# Designing a minibinder against an Escherichia coli DUF4760 domain-containing protein

Target, the DUF4760 domain-containing protein: MQYIESLHTLKQVHRSGKSFRSYVFPCDGCIITDEEMAERRKFQYILNFYERVAVSIREGIYDEKMIKRTSYTTVVETYDIAEPLIKAIRESINSDTTYQEFEWLVRRWKANPLRKNESEFK

Starting binder: VSKEDLQEFIKYLMKTAKKKGLSDKEIDEALKKAEKESGGDDDELMAMAFLQKLDEKIAEKRKQ

Computed backbone of the complex, before any changes:
């Protein structure tokens, strides 16, 4: 699974206007195609990656300021795009906690957005 | 994100990977894969792909 290809797939589906929820709960009379299943695997690959990054930041394995300075916009925008999918996945497996660390990181970064002085830390 | 900030981030990732037990060969392989994946089109996305490749290898080391 390739990070950039998976991220581009997520963004392409978002731009198309297709419902991310439909990958979990298809419309009446619809069957999830093999192509749609492959796309869903790419979405979850991205979500799983950011979940691991969030855990590694919380545990101090990764330097939060370094990652935030480089990736703030991409991480936050990806979460906002994928939020309907996350909610649908939680509903489908009756879980309140799936991808909660990714959610925690994004909420934390939104509460303290990237500033000019943080981009100048060198 | 400036080119200087990206270079600092790449250096940080290499240093962190060494601390977590990756060899210079493993780190170089991850960087080359990330560069190939990006095709030179987006340095920010290349840096994140590099983090992703390193994160996989670090996870593999913890399972030894």
């Amino acid at each position: 699974m390739q990070y950039i290809e998976s991220l581009h797939t997520l963004k392409q589906v978002h731009r198309s206007g297709k419902s991310f929820r439909s990958y979990v709960f298809p419309c009446d009379g619809c069957i999830i195609t093999d192509e749609e299943m492959a796309e869903r695997r790419k979405f979850q690959y991205i979500l799983n990656f950011y979940e691991r990054v969030a855990v590694s930041i919380r545990e101090g394995i990764y330097d939060e300021k370094m990652i935030k300075r480089t990736s703030y916009t991409t991480v936050v925008e990806t979460y906002d795009i994928a939020e309907p999918l996350i909610k649908a996945i939680r509903e489908s497996i009756n879980s309140d906690t799936t991808y909660q660390e990714f959610e925690w990181l994004v909420r934390r970064w939104k509460a303290n957005p990237l500033r000019k002085n943080e981009s100048e830390f060198k | 994100v400036s080119k200087e900030d990206l270079q600092e981030f790449i250096k940080y990732l290499m240093k962190t990977a060494k601390k977590k037990g990756l060899s210079d060969k493993e780190i170089d392989e991850a960087l080359k894969k990330a560069e190939k994946e990006s095709g030179g089109d987006d340095d920010e996305l290349m840096a994140m792909a590099f983090l992703q490749k390193l994160d996989e290898k670090i996870a593999e080391k913890r399972k030894q």

All structures and binding outcomes here are computed predictions, not measurements.

## Around target Tyr45 and Tyr62

The first trial makes the binder replacements Q52Y and D55N in helix 3. Gln52 lies against target Tyr3, Tyr45 and Phe49 and hydrogen-bonds to Tyr45, while Asp55 forms a salt bridge with target Arg52 and a hydrogen bond with target Tyr62. Applied to the starting design, the pair is predicted to strongly disfavor binding and is dropped. Tyr52 reaches target Met1 but loses Tyr45, and neutral Asn55 keeps the hydrogen bond without the salt bridge. Either loss could be responsible.

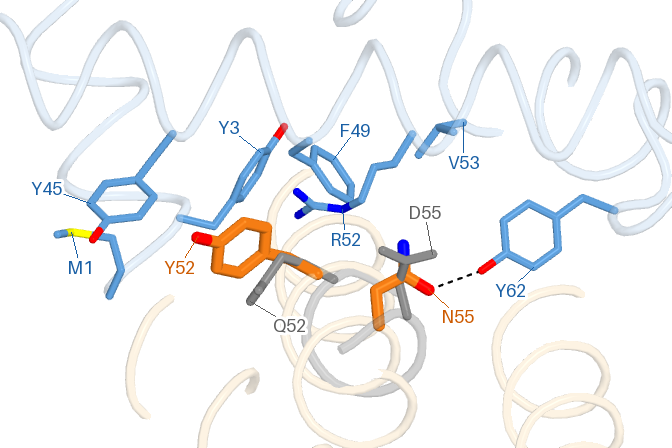
Q52Y and D55N near target Tyr45, Arg52 and Tyr62, with old side chains gray, new ones orange and target residues blue. The close-ups each come from a single predicted structure, whose polar contacts are dashed; the discussion ignores those that don't recur across predictions.

Next is T16V in helix 1, where Thr16 rests against target Tyr62. For this variant, predicted binding strength holds about level, and the threonine stays. The similarly sized valine makes the same contact, suggesting that the hydroxyl adds little.

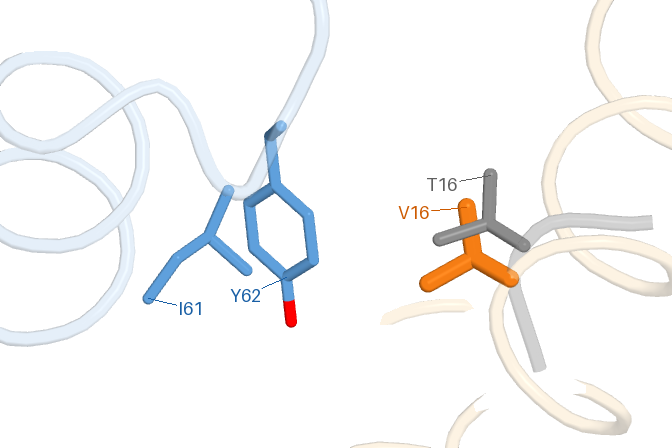
T16V beside target Ile61 and Tyr62.

Y12H replaces a helix 1 tyrosine that touches target Asp63 and Met66 and hydrogen-bonds to the Asp63 backbone. Following Y12H, the modelled complex is more stable, and this becomes the working design. His12 keeps those interactions and, along with binder Leu13, now reaches target Tyr62, although binder Asp55 loses its hydrogen bond there. The smaller ring may let the helix settle closer.

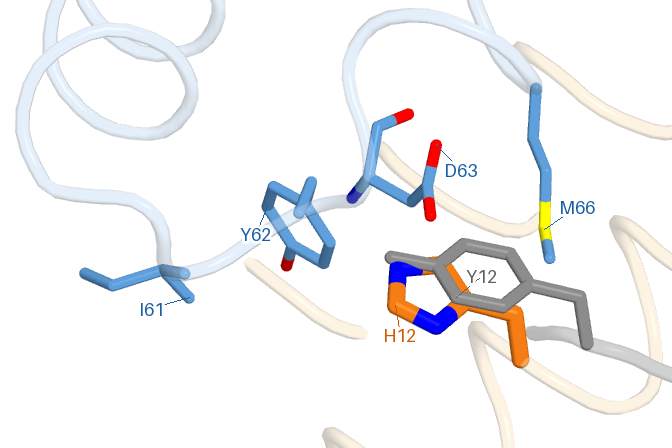
Y12H beside target Tyr62, Asp63 and Met66.

H12Q then replaces the ring lying against target Tyr62, Asp63 and Met66. Applied to the working design, it is predicted to disfavor binding, so His12 stays. Gln12 finds no lasting contact. Glutamine can hydrogen-bond too, but a rigid ring probably fits this spot better than a flexible chain.

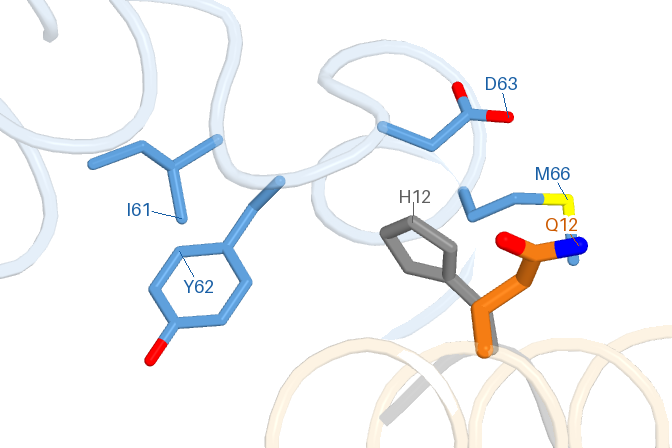
H12Q beside target Tyr62, Asp63 and Met66.

## The target helix from Met66 to Thr70

E8V and F9Y come together in helix 1, where Glu8 grazes target Met66 and Phe9 covers target Met66, Ile67 and Thr70. For this variant, predicted binding strength shrinks, and neither is kept. Val8 settles against Met66 while Tyr9 loses it. The added hydroxyl may suit this largely nonpolar patch poorly, but removing the acid could also matter.

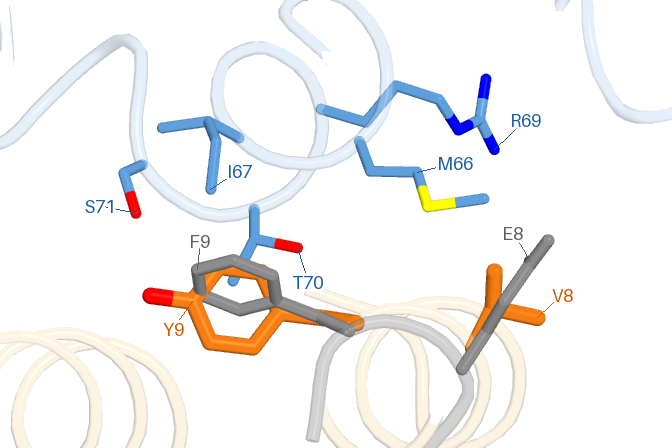
E8V and F9Y near target Met66, Ile67 and Thr70.

F9L alone removes the same ring from target Met66, Ile67 and Thr70. Following this replacement, the computed complex is about equally stable, and the working design is unchanged. Leu9 still touches Met66 and Thr70, so a nonpolar side chain seems sufficient without being aromatic.

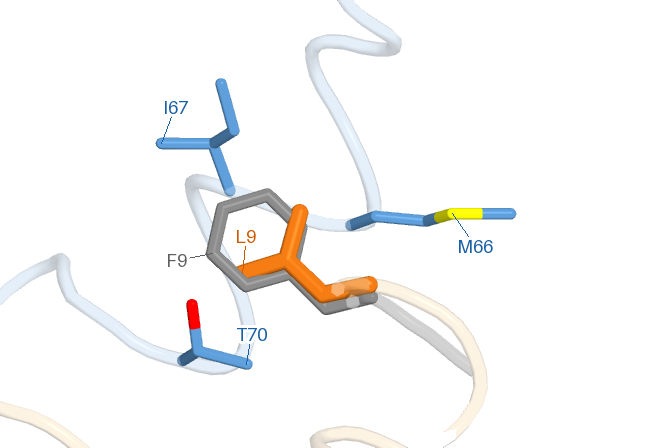
F9L against target Met66, Ile67 and Thr70.

## The patch around target Phe49 and Tyr62

L51V shortens a helix 3 leucine that contacts target Phe49 and Tyr62. In the working design, it is predicted to be roughly binding-neutral and is not adopted. Valine reaches both rings, which probably explains the tolerance.

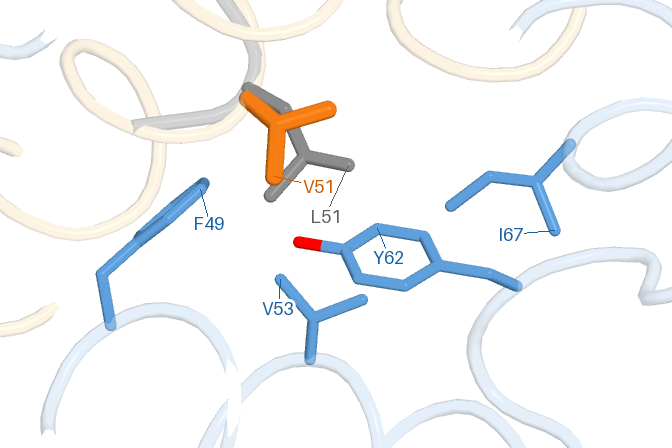
L51V near target Phe49 and Tyr62.

L13Q changes the helix 1 leucine resting on target Tyr62. For this variant, predicted binding strength falls sharply, so Leu13 stays. Gln13 only skims the ring, and binder His12 loses both its Tyr62 contact and its bond to the target Asp63 backbone. A polar amide here seems to loosen the neighboring contacts as well.

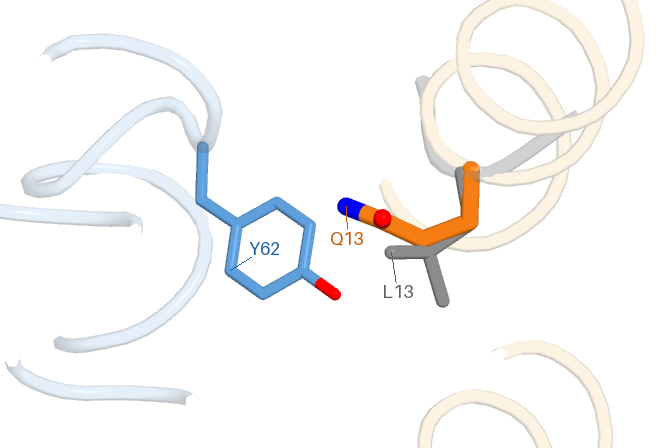
L13Q beside target Tyr62.

The next trial combines E44A, M48W, L51F and D55Q along helix 3. Glu44 touches target Thr70 and Ser71 and hydrogen-bonds to Thr74, while Met48 meets target Tyr3, Phe49 and Ser71. Leu51 contacts target Phe49 and Tyr62, and Asp55 pairs with target Arg52. Following these replacements, the modelled complex is much less stable, and the set is discarded. Trp48 and Phe51 reach more of the target, but Ala44 loses contact and Gln55 trades the salt bridge for a hydrogen bond to Tyr62. The lost polar interactions, or crowding by tryptophan, may outweigh the extra packing.

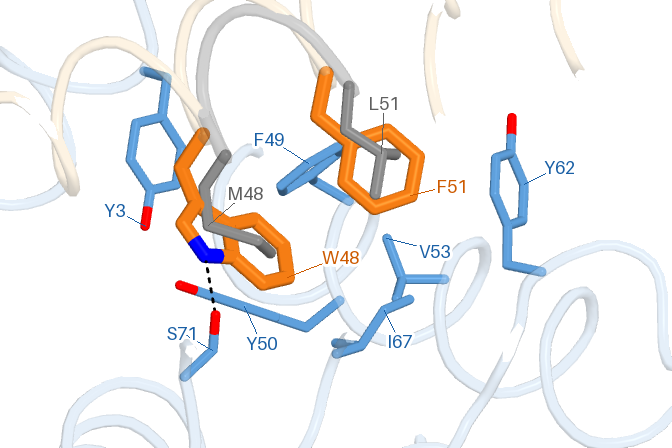
M48W and L51F among target Tyr3, Phe49, Val53 and Tyr62.

L51R and E56R replace the leucine on target Phe49 and Tyr62 and a helix 3 glutamate that brushes target Met1 and Tyr45. Applied to the working design, they are predicted to strongly disfavor binding and are dropped. The binder can no longer be placed reliably on the target. Burying a charge at position 51 is a likely cause, though it is not tested alone.

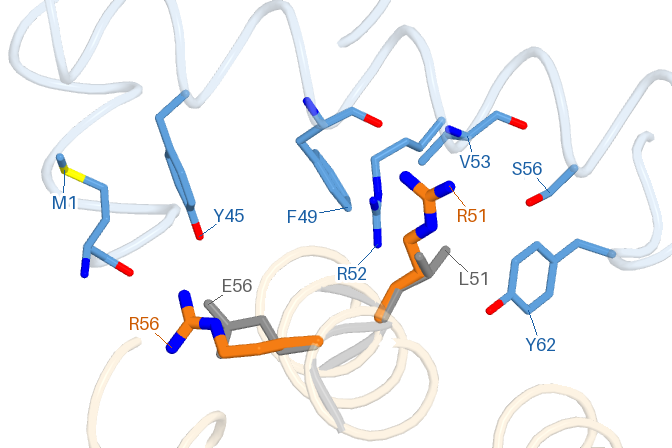
L51R and E56R, laid onto the earlier design's pose, near target Tyr45, Phe49, Arg52 and Tyr62.

K20A trims a helix 1 lysine in light contact with target Ile61. For this variant, expected binding strength declines, and the lysine stays. Ala20 makes no steady contact, but so small a loss does not clearly explain the result.

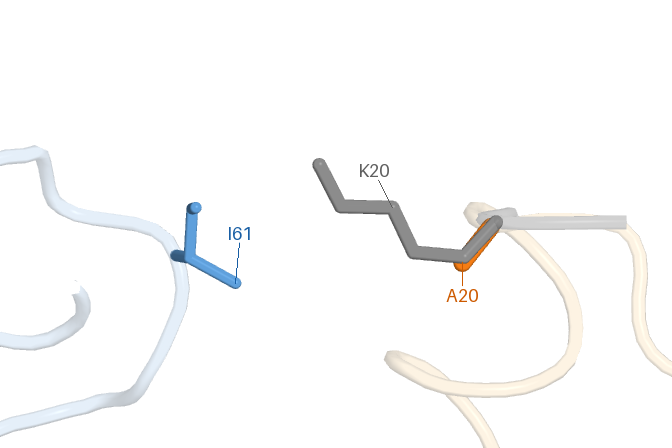
K20A near target Ile61.

## Around target Tyr3, Ile4 and Thr74

A17G, M48P, Q52H and D55H are tried together. Ala17 has no steady target contact, Met48 touches target Tyr3, Phe49 and Ser71, Gln52 bonds to target Tyr45, and Asp55 pairs with target Arg52. Following these replacements, the predicted complex is far less stable, and none is kept. His52 preserves the glutamine's contacts, but Pro48 retains only Tyr3, the salt bridge disappears, and binder Glu37 loses its hydrogen bonds to the backbone of target Tyr3 and Ile4. Glycine and proline may also destabilize helices 1 and 3.

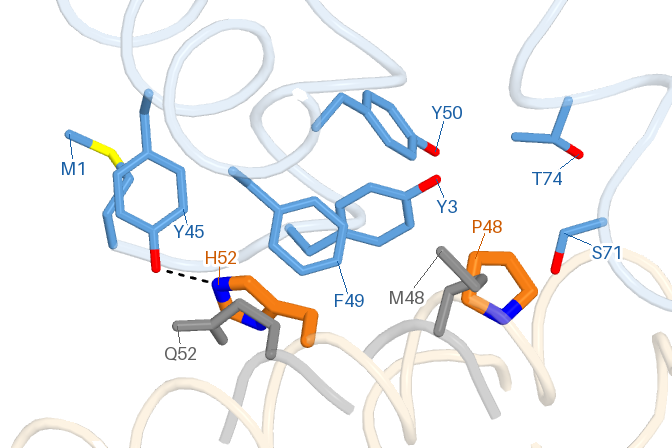
Q52H and M48P near target Tyr3, Tyr45, Phe49 and Ser71.

Another trial combines E8K, F9E, E44R and Q52A. Glu8 brushes target Met66, Phe9 covers target Met66, Ile67 and Thr70, and Glu44 and Gln52 hydrogen-bond to target Thr74 and Tyr45, respectively. In the working design, the set is predicted to heavily disfavor binding and is discarded. Both hydrogen bonds go, Glu9 holds only Thr70, and binder His12 and Leu13 leave target Tyr62. A charge on the nonpolar patch plausibly adds to the cost of the lost bonds.

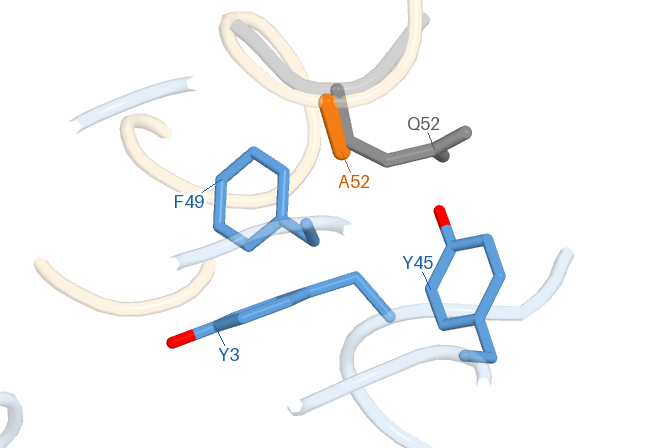
Q52A beside target Tyr3, Tyr45 and Phe49.

E44L and L45Q change helix 3 neighbors: Glu44 contacts target Thr70, Ser71 and Thr74, and Leu45 rests on target Ile4. For this variant, computed binding strength drops steeply, and neither is kept. Leu44 makes only glancing contacts and cannot bond to Thr74, while Gln45 remains against nonpolar Ile4. Each may now have the wrong polarity for its partner.

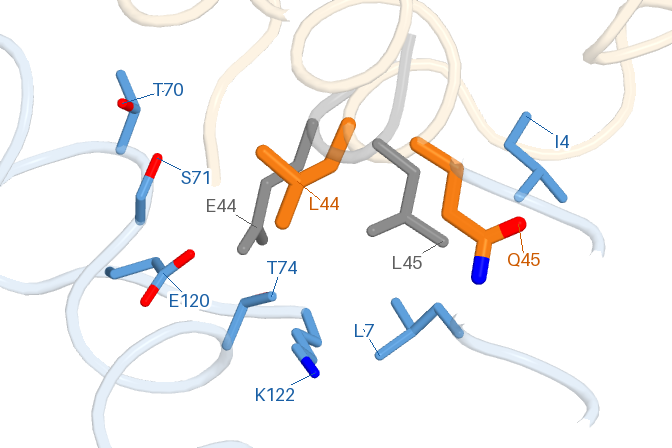
E44L and L45Q near target Ile4, Thr70, Ser71 and Thr74.

Next come F9L, K20N, E29D and Q52N. Phe9 covers target Met66, Ile67 and Thr70, Lys20 grazes target Ile61, Glu29 in helix 2 has no steady partner, and Gln52 meets target Tyr3, Tyr45 and Phe49. Following these replacements, the modelled complex is more stable, and all four enter the working design. Their contacts persist, including the bond from position 52 to Tyr45. Binder Thr16 also gains target Ile61, while binder Asp55 and Glu56 hydrogen-bond to target Tyr62 and Tyr45, respectively. Shorter side chains may allow a closer fit, but no single replacement can take the credit.

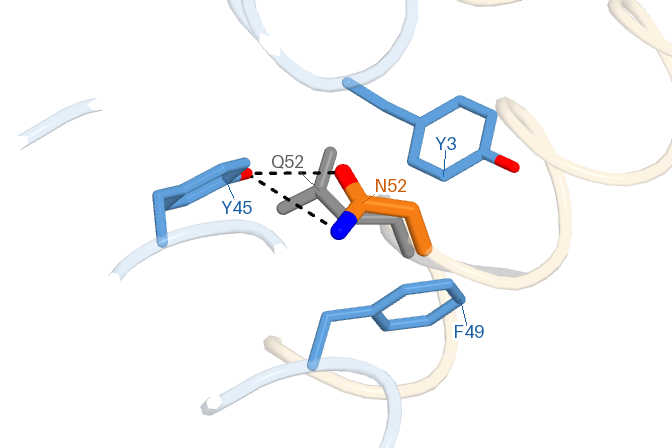
Q52N beside target Tyr3, Tyr45 and Phe49.

E37V, E44S, L45W and M48F span helices 2 and 3. Glu37 bonds to the backbone of target Tyr3 and Ile4, and Glu44 to target Thr74. Leu45 touches target Ile4, and Met48 meets target Tyr3, Phe49 and Ser71. Applied to the working design, the set is predicted to strongly disfavor binding and is dropped. Trp45 adds target Leu7, but Val37 loses the backbone bonds, Ser44 loses contact, and Phe48 misses Phe49. Added bulk again seems a poor substitute for polar anchors.

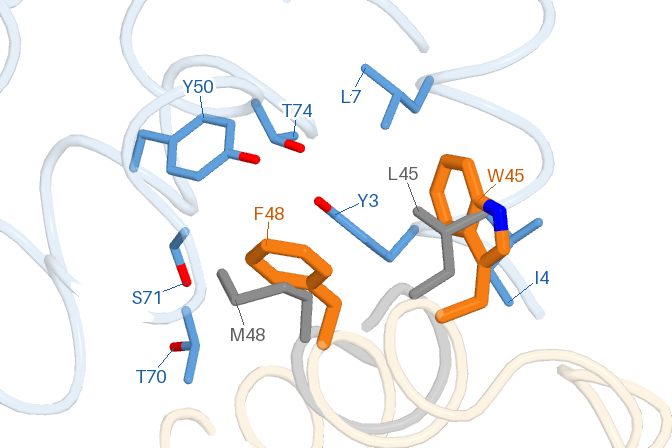
M48F and L45W near target Tyr3, Ile4, Leu7 and Ser71.

## From target Val53 to Arg69

L22I and L51F change a loop residue with no steady target contact and the leucine now touching target Phe49, Val53 and Tyr62. For this variant, predicted binding strength grows, and both join the working design. Phe51 keeps those partners and adds target Ile67, while Ile22 stays off the interface. The ring probably fills this hydrophobic patch better, and its earlier poor showing may reflect the accompanying replacements. An indirect contribution from Ile22 cannot be excluded.

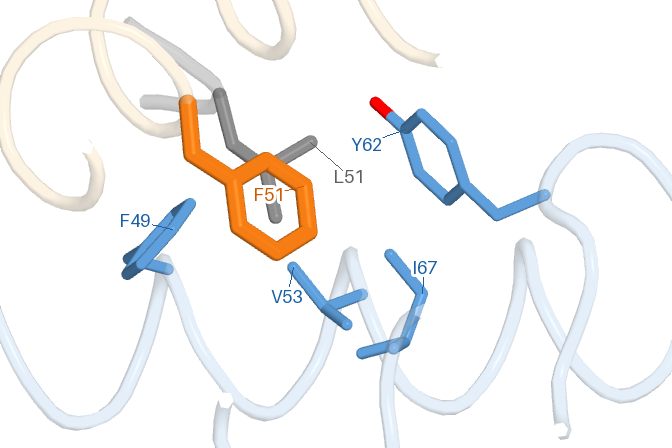
L51F among target Phe49, Val53, Tyr62 and Ile67.

H12R, L13M, S38Y and K53M follow. His12 contacts target Tyr62, Asp63 and Met66, Leu13 rests on target Tyr62, Ser38 grazes target Ile4, and Lys53 brushes target Met1 and Gln2. After these replacements, the computed complex is much less stable, and none is kept. Arg12 gains a salt bridge with Asp63 but gives up the backbone bond and Tyr62. Binder Glu8 also loses its salt bridge to target Arg69, and binder Glu37 its bond to target Tyr3. The new charge pair apparently cannot offset these losses.

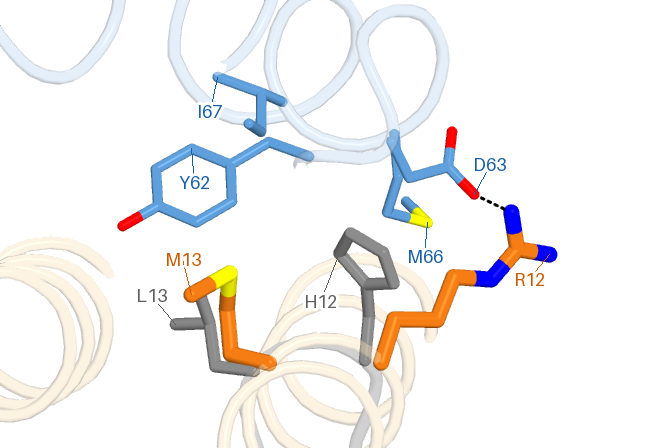
H12R and L13M near target Tyr62, Asp63 and Met66.

E8D shortens the helix 1 glutamate that touches target Met66 and pairs with target Arg69. Applied to the working design, it is predicted to be about binding-neutral, and Glu8 stays. Asp8 keeps Met66 without the salt bridge, suggesting that this pair contributes little.

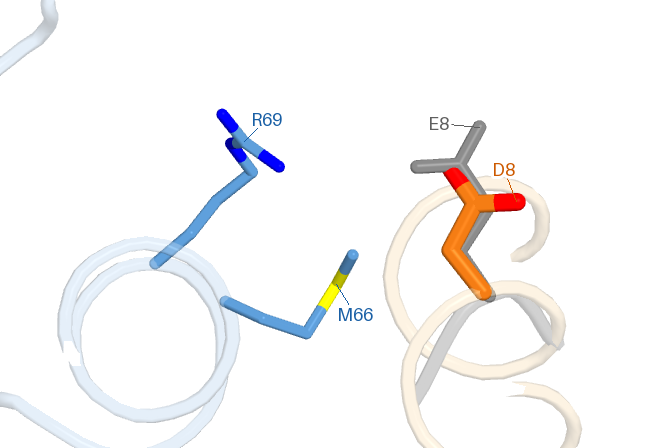
E8D beside target Met66 and Arg69.

## The whole interface

The best design carries F9L, Y12H, K20N, L22I, E29D, L51F and Q52N, and is predicted to bind far better than the start.

Its sequence: VSKEDLQELIKHLMKTAKKNGISDKEIDDALKKAEKESGGDDDELMAMAFFNKLDEKIAEKRKQ

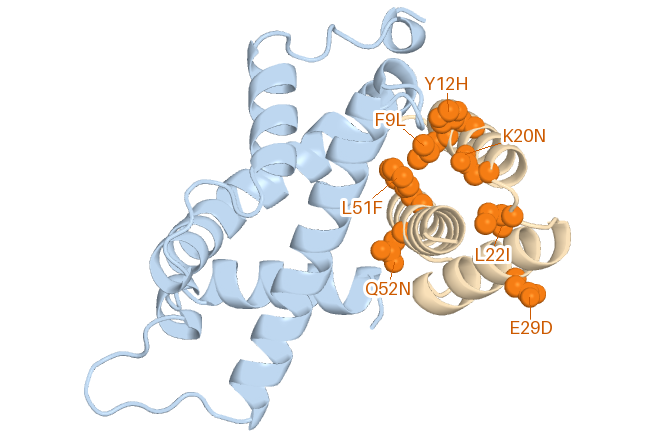
The final complex, with the target pale blue, the binder pale orange and side chains that differ from the start as orange spheres.

The predictions favor a nonpolar center over target Phe49, Val53, Tyr62 and Ile67. Binder position 51 accepts valine or leucine and holds phenylalanine in the best design, while Leu13 covers target Tyr62. Position 9 takes leucine or phenylalanine. At position 12, histidine is favored, combining a compact ring with a hydrogen bond to the target Asp63 backbone.

Around that center, the favored designs keep Leu45, Met48 and several polar anchors: Glu37 at the backbone of target Tyr3 and Ile4, Glu44 near target Thr74, an amide at position 52 for target Tyr45, and Asp55 for target Arg52. These positions change only in combinations, so their individual importance is less certain. The predictions argue against glutamine at 12 or 13 and alanine at 20 and, more tentatively, against charge at 9 or 51, helix-breaking residues, and bulk gained at the expense of the polar anchors.